The target was a bacterial DUF4440 domain-containing protein: MRLRVLEHQEDTEQTVRISGDTAVVTAKLWEKGIENGEPFDYTVWFSDTYVRTPAGWRYVFGQSSLPLPKSAQ

The starting binder was a nanobody, numbered here sequentially along the chain: QVQLVESGGGLVQAGGSLRLSCAASGRISSSSTFAWFRQAPGKEREFVAAVGPLGDTTYADSVKGRFTISRDNAKNTVFLQMNSLKPEDTAVYYCAAGITRGGLLSEENYAYWGQGTQVTVSS

Predicted complex (target, then binder):
């Protein structure tokens, strides 16, 4: 069993790009908390892809970078 | 600082309707997903519905077709319209917010939680 507790979560530099029935959301995401008793504190870029369906937008794929160095945060 | 406050709970007979509201204060990211979870006595908290940053909605199978989640971004408010209520819908309902991305079903991906509002459905 994995136990993860978010203490802080904040994103910046969000961009939404829409091309036809595809939307891509990118942002810089900071997360801090504890997972299985171990602290985490990292920033990543993420890219999430949505497709437009008759029922509305649907999340279909996402990718995160490795943790960013402190100077890039 | 983000605070979530639920309202609209109460006692209702089976087959009835309730509309829950969740008012968010503070700065809410445009990447946020808002969700409702519920916890019945003696049970683990379970996912009910979510609305994501593009207005994308997801529902638990047990509430599909009966519950509708919506958000009013101008008022930073999220709603849960609950129709055709059943006794098994009795629970404390919690509003949650987080940048969950694809992990919207898991409560651990939500950073902010309300205190809950009781919904009781009598037969």
């Amino acid at each position: 069993m994995r136990l993860r507790v978010l203490e802080h979560q904040e994103d910046t530099e969000q961009t939404v790009r829409i091309s036809g029935d595809t939307a891509v959301v990118t942002a810089k995401l900071w997360e801090k908390g504890i997972e299985n008793g171990e602290p985490f504190d990292y920033t990543v870029w993420f890219s999430d892809t949505y497709v437009r369906t008759p029922a509305g937008w649907r999340y279909v794929f996402g990718q995160s970078s490795l943790p960013l160095p402190k100077s890039a945060q | 600082q983000v605070q979530l406050v639920e309202s609209g709970g109460g006692l209702v007979q089976a087959g009835g309707s309730l509309r829950l509201s969740c008012a968010a204060s503070g700065r809410i990211s445009s990447s946020s997903t808002f969700a409702w979870f519920r916890q019945a006595p003696g049970k683990e908290r379970e996912f009910v519905a979510a609305v994501g940053p593009l207005g994308d909605t997801t529902y638990a199978d047990s509430v599909k077709g009966r519950f509708t989640i919506s958000r009013d971004n101008a008022k930073n408010t999220v709603f849960l319209q609950m129709n055709s209520l059943k006794p098994e819908d009795t629970a404390v309902y919690y509003c949650a917010a987080g940048i969950t991305r694809g992990g919207l079903l898991s409560e651990e991906n939500y950073a902010y939680w309300g205190q809950g509002t009781q919904v009781t459905v009598s037969s």

All structures and outcomes below are computed predictions, plausible but unverified by experiment.

Round 1 tried I99T, which seemed to leave predicted affinity much lower. In CDR3, Ile99 had packed against target Gln9, Glu10, Asp11 and Leu29. Threonine kept the backbone hydrogen bond to Gln9, but packed only on Leu29 and Phe46. Binder Arg101 also traded its salt bridge to target Asp48 for one to Glu31. The smaller, more polar side chain probably filled this site poorly. The starting design remained the template.

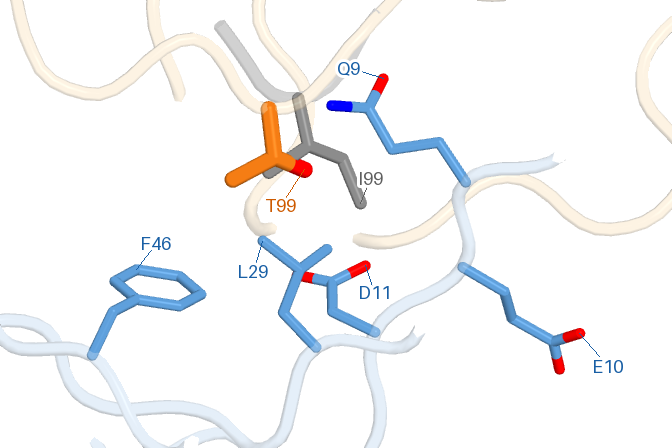
I99T with target Gln9, Glu10, Asp11, Leu29 and Phe46, showing the old side chain in gray, the new in orange and the target in blue. Only one of the repeated predictions is pictured each time, with dashes for its possible hydrogen bonds; the discussion ignores those that don't recur across predictions.

Predicted affinity following L54V/D56K/G98S/Y110S turned out far lower. In CDR2, Val54 kept leucine's packing on target Tyr50 and Trp57 and added Ala23, while Lys56 lost aspartate's contact with Tyr50. Binder Ser98 gained a hydrogen bond to target Gln9, and position 110 stayed peripheral. These contacts did not explain so large a drop, and the set was discarded.

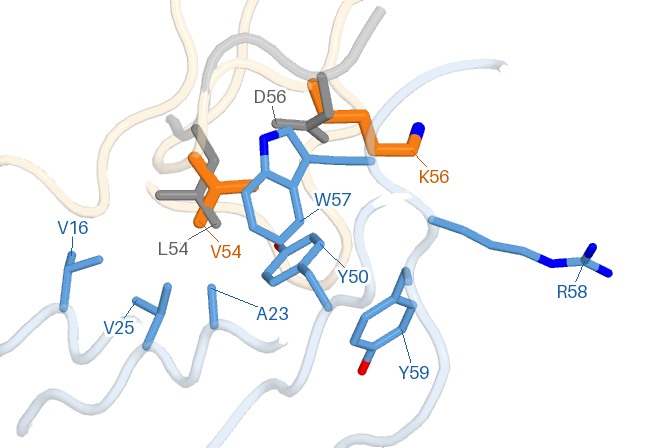
L54V and D56K with target Ala23, Tyr50, Trp57 and their neighbors.

For this binder, N109S was binding-neutral in the model. The CDR3 asparagine had only grazed target Arg4, Leu6 and Gln9, and serine still brushed the latter two, so there was apparently little to lose. The template stayed as it was.

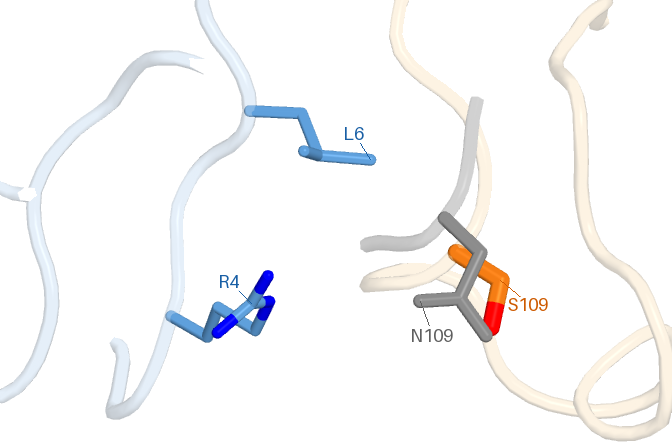
N109S with target Arg4 and Leu6.

Round 4 logged S29K/S30T/L54R/N109R, and predicted affinity worsened sharply. The pose shifted, CDR1 lost hydrogen bonds to target Asp11 and Gln14, and binder Arg54 no longer packed on target Tyr50 and Trp57. Binder Arg109 formed a salt bridge with target Glu31 but sat near the like-charged Arg4. Any of these could have contributed, and none of the mutations was kept.

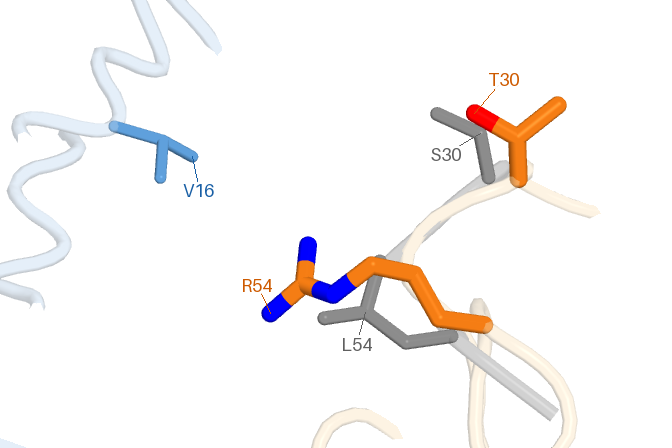
L54R and S30T with target Val16, the old binder overlaid on the new pose.

G98M appeared inconsequential for predicted binding. Like glycine, methionine made only glancing contact with target Gln9. Nearby, binder Ile99 and Thr100 picked up target Phe46, while Arg101 lost that packing and swapped its Asp48 salt bridge for a backbone hydrogen bond. The gains and losses may have cancelled, and Gly98 stayed.

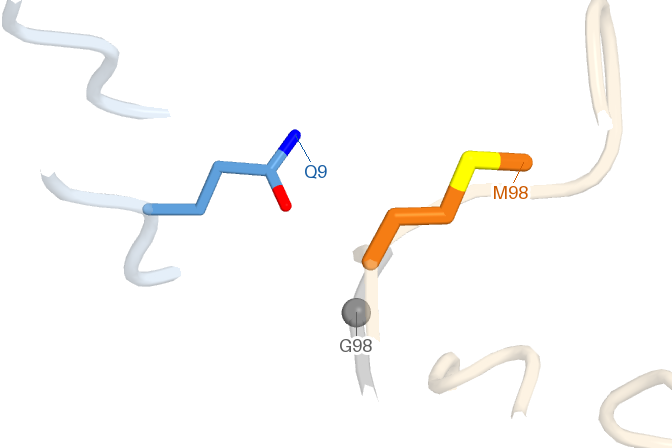
G98M with target Gln9.

It seemed that L54F left modelled affinity about where it was. Phenylalanine kept the packing on target Tyr50 and Trp57 and reached Val25, but binder Asp56 lost its contact with both rings. The patch evidently tolerated a larger hydrophobe without rewarding it, so the template was unchanged.

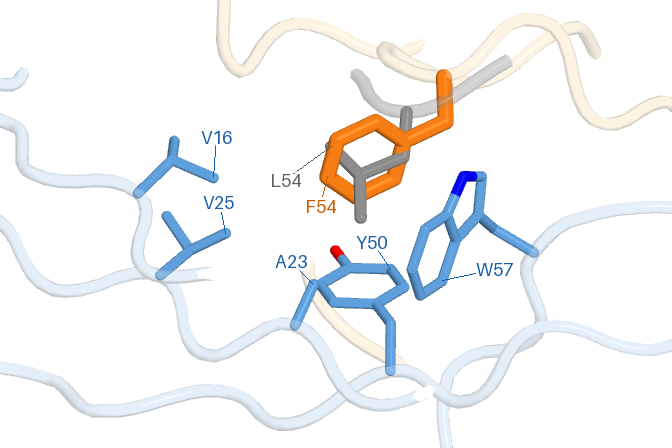
L54F with target Val16, Ala23, Val25, Tyr50 and Trp57.

Computed affinity following N109D turned out higher, making this the new template. Aspartate itself only skimmed target Leu6. Elsewhere, binder Glu108 gained a hydrogen bond to the backbone of target Leu3, and binder Ile99 exchanged target Glu10 for Phe46. Since serine had made no difference, negative charge near target Arg4 may have helped, though Asp109 formed no salt bridge.

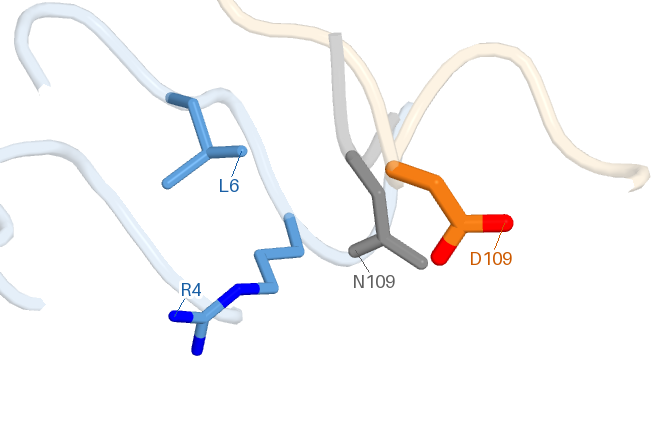
N109D with target Arg4 and Leu6.

In round 8, S31T helped predicted binding, and it was carried forward. The CDR1 serine had hydrogen-bonded to target Asp11 and Gln14. Threonine kept the Asp11 bond and packed against Gln14, Val25 and Phe46, while binder Ser29 took over bonding to Gln14 from Ser30. The added methyl group probably suited this border between polar and hydrophobic surface, outweighing a lost salt bridge from binder Arg27 to target Glu10.

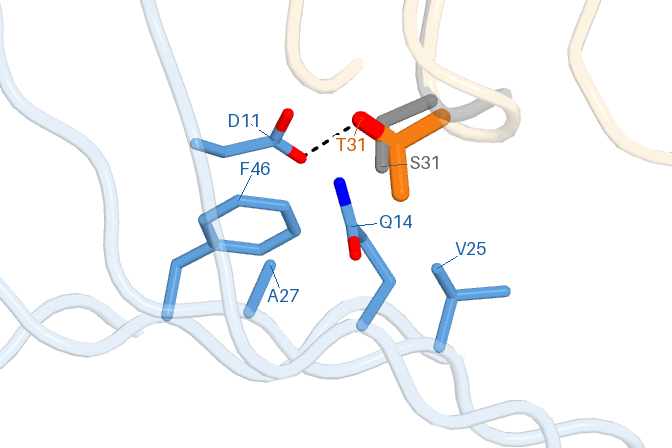
S31T with target Asp11, Gln14, Val25, Ala27 and Phe46.

Next came L54M/T100P/G102F/L104G, and predicted affinity improved. Binder Met54 added target Val25 to the Tyr50 and Trp57 packing, and Phe102 lay against target Arg4, which glycine had not reached. Pro100 and Gly104, like their predecessors, made no lasting contact. Binder Arg27 regained its salt bridge, and Arg101 picked up target Leu29. Broader packing was a plausible cause, but no single mutation could be credited. All four entered the template.

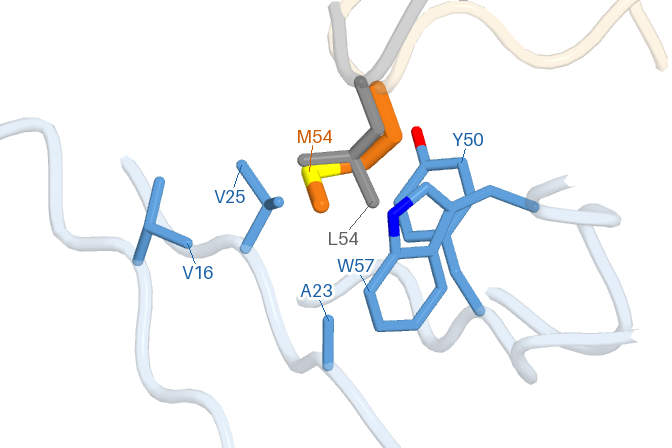
L54M with target Val16, Ala23, Val25, Tyr50 and Trp57.

F102W appeared to make little difference to modelled binding. Phenylalanine had packed on target Arg4, whereas the bulkier tryptophan only brushed it. That suggested the contact was not a major contributor. Phe102 was retained.

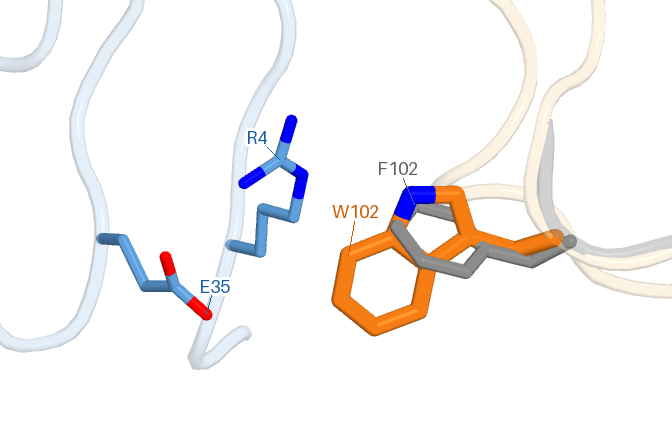
F102W with target Arg4 and Glu35.

It seemed that S29L/P53A/I99R/F102S left predicted affinity far lower. Binder Leu29 could not make serine's hydrogen bonds to target Asp11 and Gln14, Ser102 lost target Arg4, and position 53 remained marginal. Binder Arg99 formed a salt bridge with target Asp48, but Arg101 lost its packing on target Leu29 and Phe46. The arginines may have crowded each other, though the combination obscured the cause. The set was dropped.

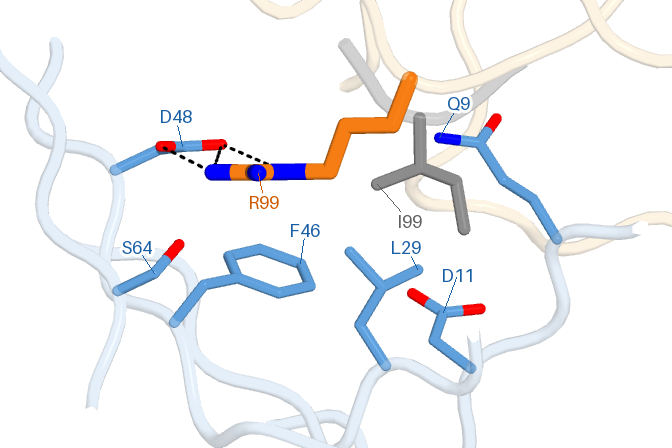
I99R with target Gln9, Asp11, Leu29, Phe46, Asp48 and Ser64.

Expected affinity following S29G turned out lower. Removing the hydroxyl took away this position's hydrogen bonds to target Asp11 and Gln14. Binder Ser30 picked up Gln14, apparently without making up the loss, and Asp56 slipped off target Trp57. Ser29 stayed in the template.

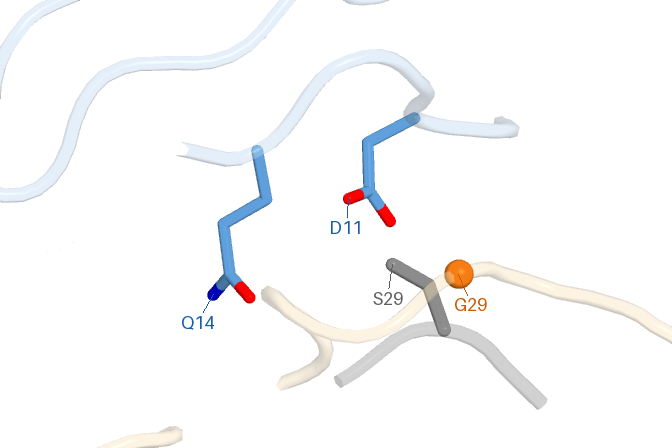
S29G with target Asp11 and Gln14.

For this binder, G98A hindered predicted binding and was not kept. Alanine, like glycine, scarcely met target Gln9. However, binder Arg101 lost its Leu29 packing, Asp48 salt bridge and Gln63 backbone hydrogen bond on the target. The effect probably ran through loop shape. Size alone was no explanation, since methionine had been tolerated on an earlier template.

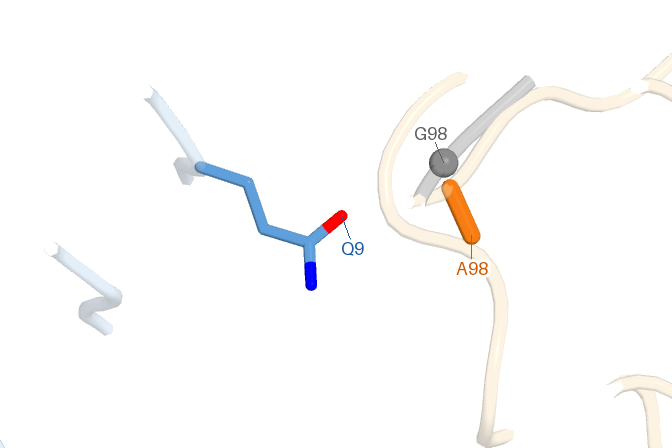
G98A with target Gln9.

Round 14 logged R27T/G98L/R101S/Y110S, and predicted affinity worsened greatly. The model could not place the binder reliably, so there were no new contacts to interpret. The mutations removed Arg27, which had paired with target Glu10, and Arg101, which had engaged target Leu29, Phe46, Asp48, Gln63 and Ser64. Losing Arg101 was a likely factor, but it was never tested alone. The template stood.

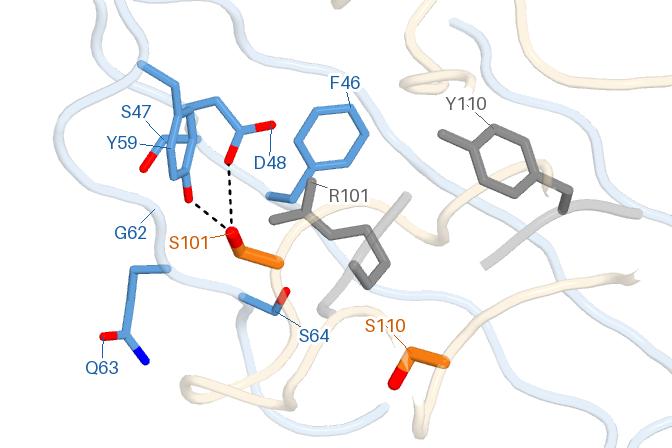
R101S and Y110S with target Phe46, Asp48, Gln63, Ser64 and their neighbors.

E107D appeared inconsequential for computed binding. Neither acid held a stable contact with the target from this CDR3 position, so shortening the side chain presumably mattered little. Glu107 stayed.

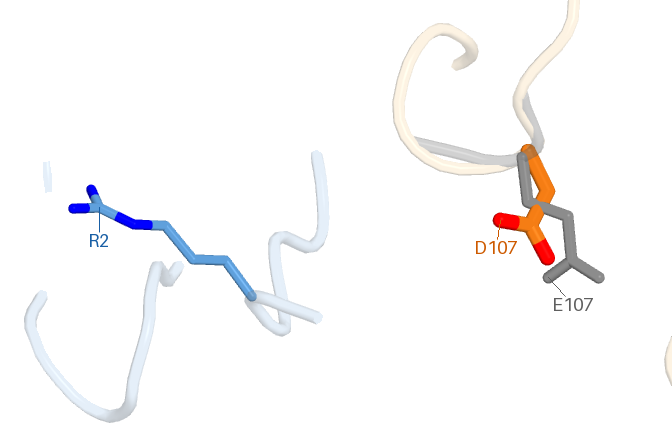
E107D with target Arg2.

It seemed that T57R left predicted affinity about the same. Both side chains at this CDR2 position only grazed target Trp57. Binder Glu107 gained packing on target Arg2 without evident benefit, and the mutation was not adopted.

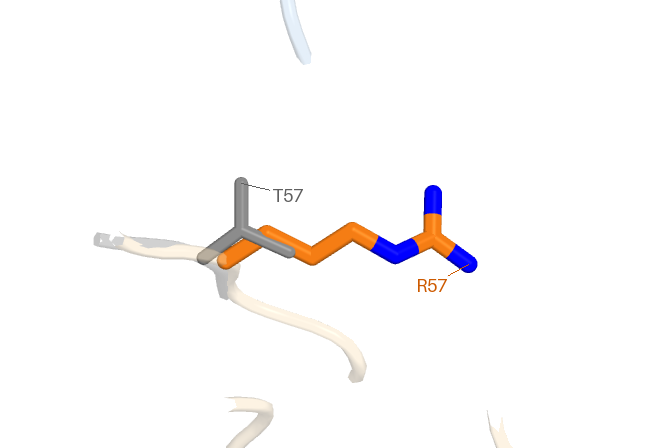
T57R, with no target residue near enough to be drawn.

The best design was the round 9 template, carrying S31T/L54M/T100P/G102F/L104G/N109D. It had a confidently modelled interface and was predicted to bind far better than the starting nanobody.

Its sequence was: QVQLVESGGGLVQAGGSLRLSCAASGRISSTSTFAWFRQAPGKEREFVAAVGPMGDTTYADSVKGRFTISRDNAKNTVFLQMNSLKPEDTAVYYCAAGIPRFGGLSEEDYAYWGQGTQVTVSS

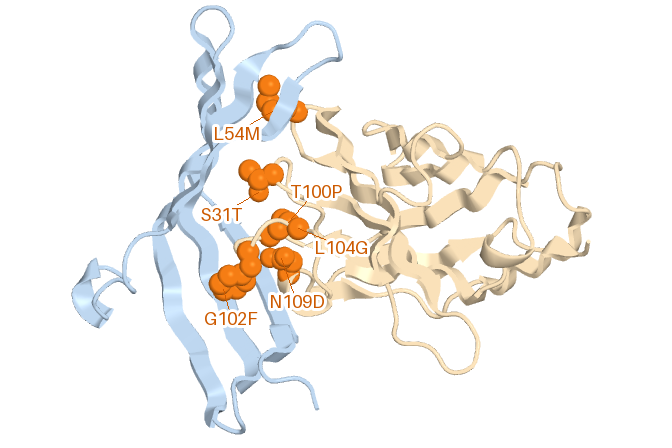
The whole final complex, with the target in pale blue, the binder in pale orange and the changed side chains as orange spheres.

Overall, the predictions favored a CDR3 anchored on the target's strands by Ile99 and Arg101. Binder position 99 suited a hydrophobic side chain against target Leu29 and Phe46, with its backbone bonded to Gln9. At 101, arginine combined nonpolar packing with polar bonds to target Asp48, Gln63 and Ser64. Binder Ala111 and Tyr112 added further contact around target Gln9, and aspartate was preferred at 109.

In CDR1, the model favored small hydroxyl side chains facing target Asp11 and Gln14: serine at 29 and threonine at 31. In CDR2, it accommodated leucine, phenylalanine or methionine at 54, against target Tyr50 and Trp57. Either aromatic residue tried at binder position 102 served about equally well.

The predictions argued against threonine at binder position 99, glycine at 29 and alanine at 98. Replacing Arg101, or putting arginine at 54, 99 or 109, looked risky too, though that evidence came only from combined mutations.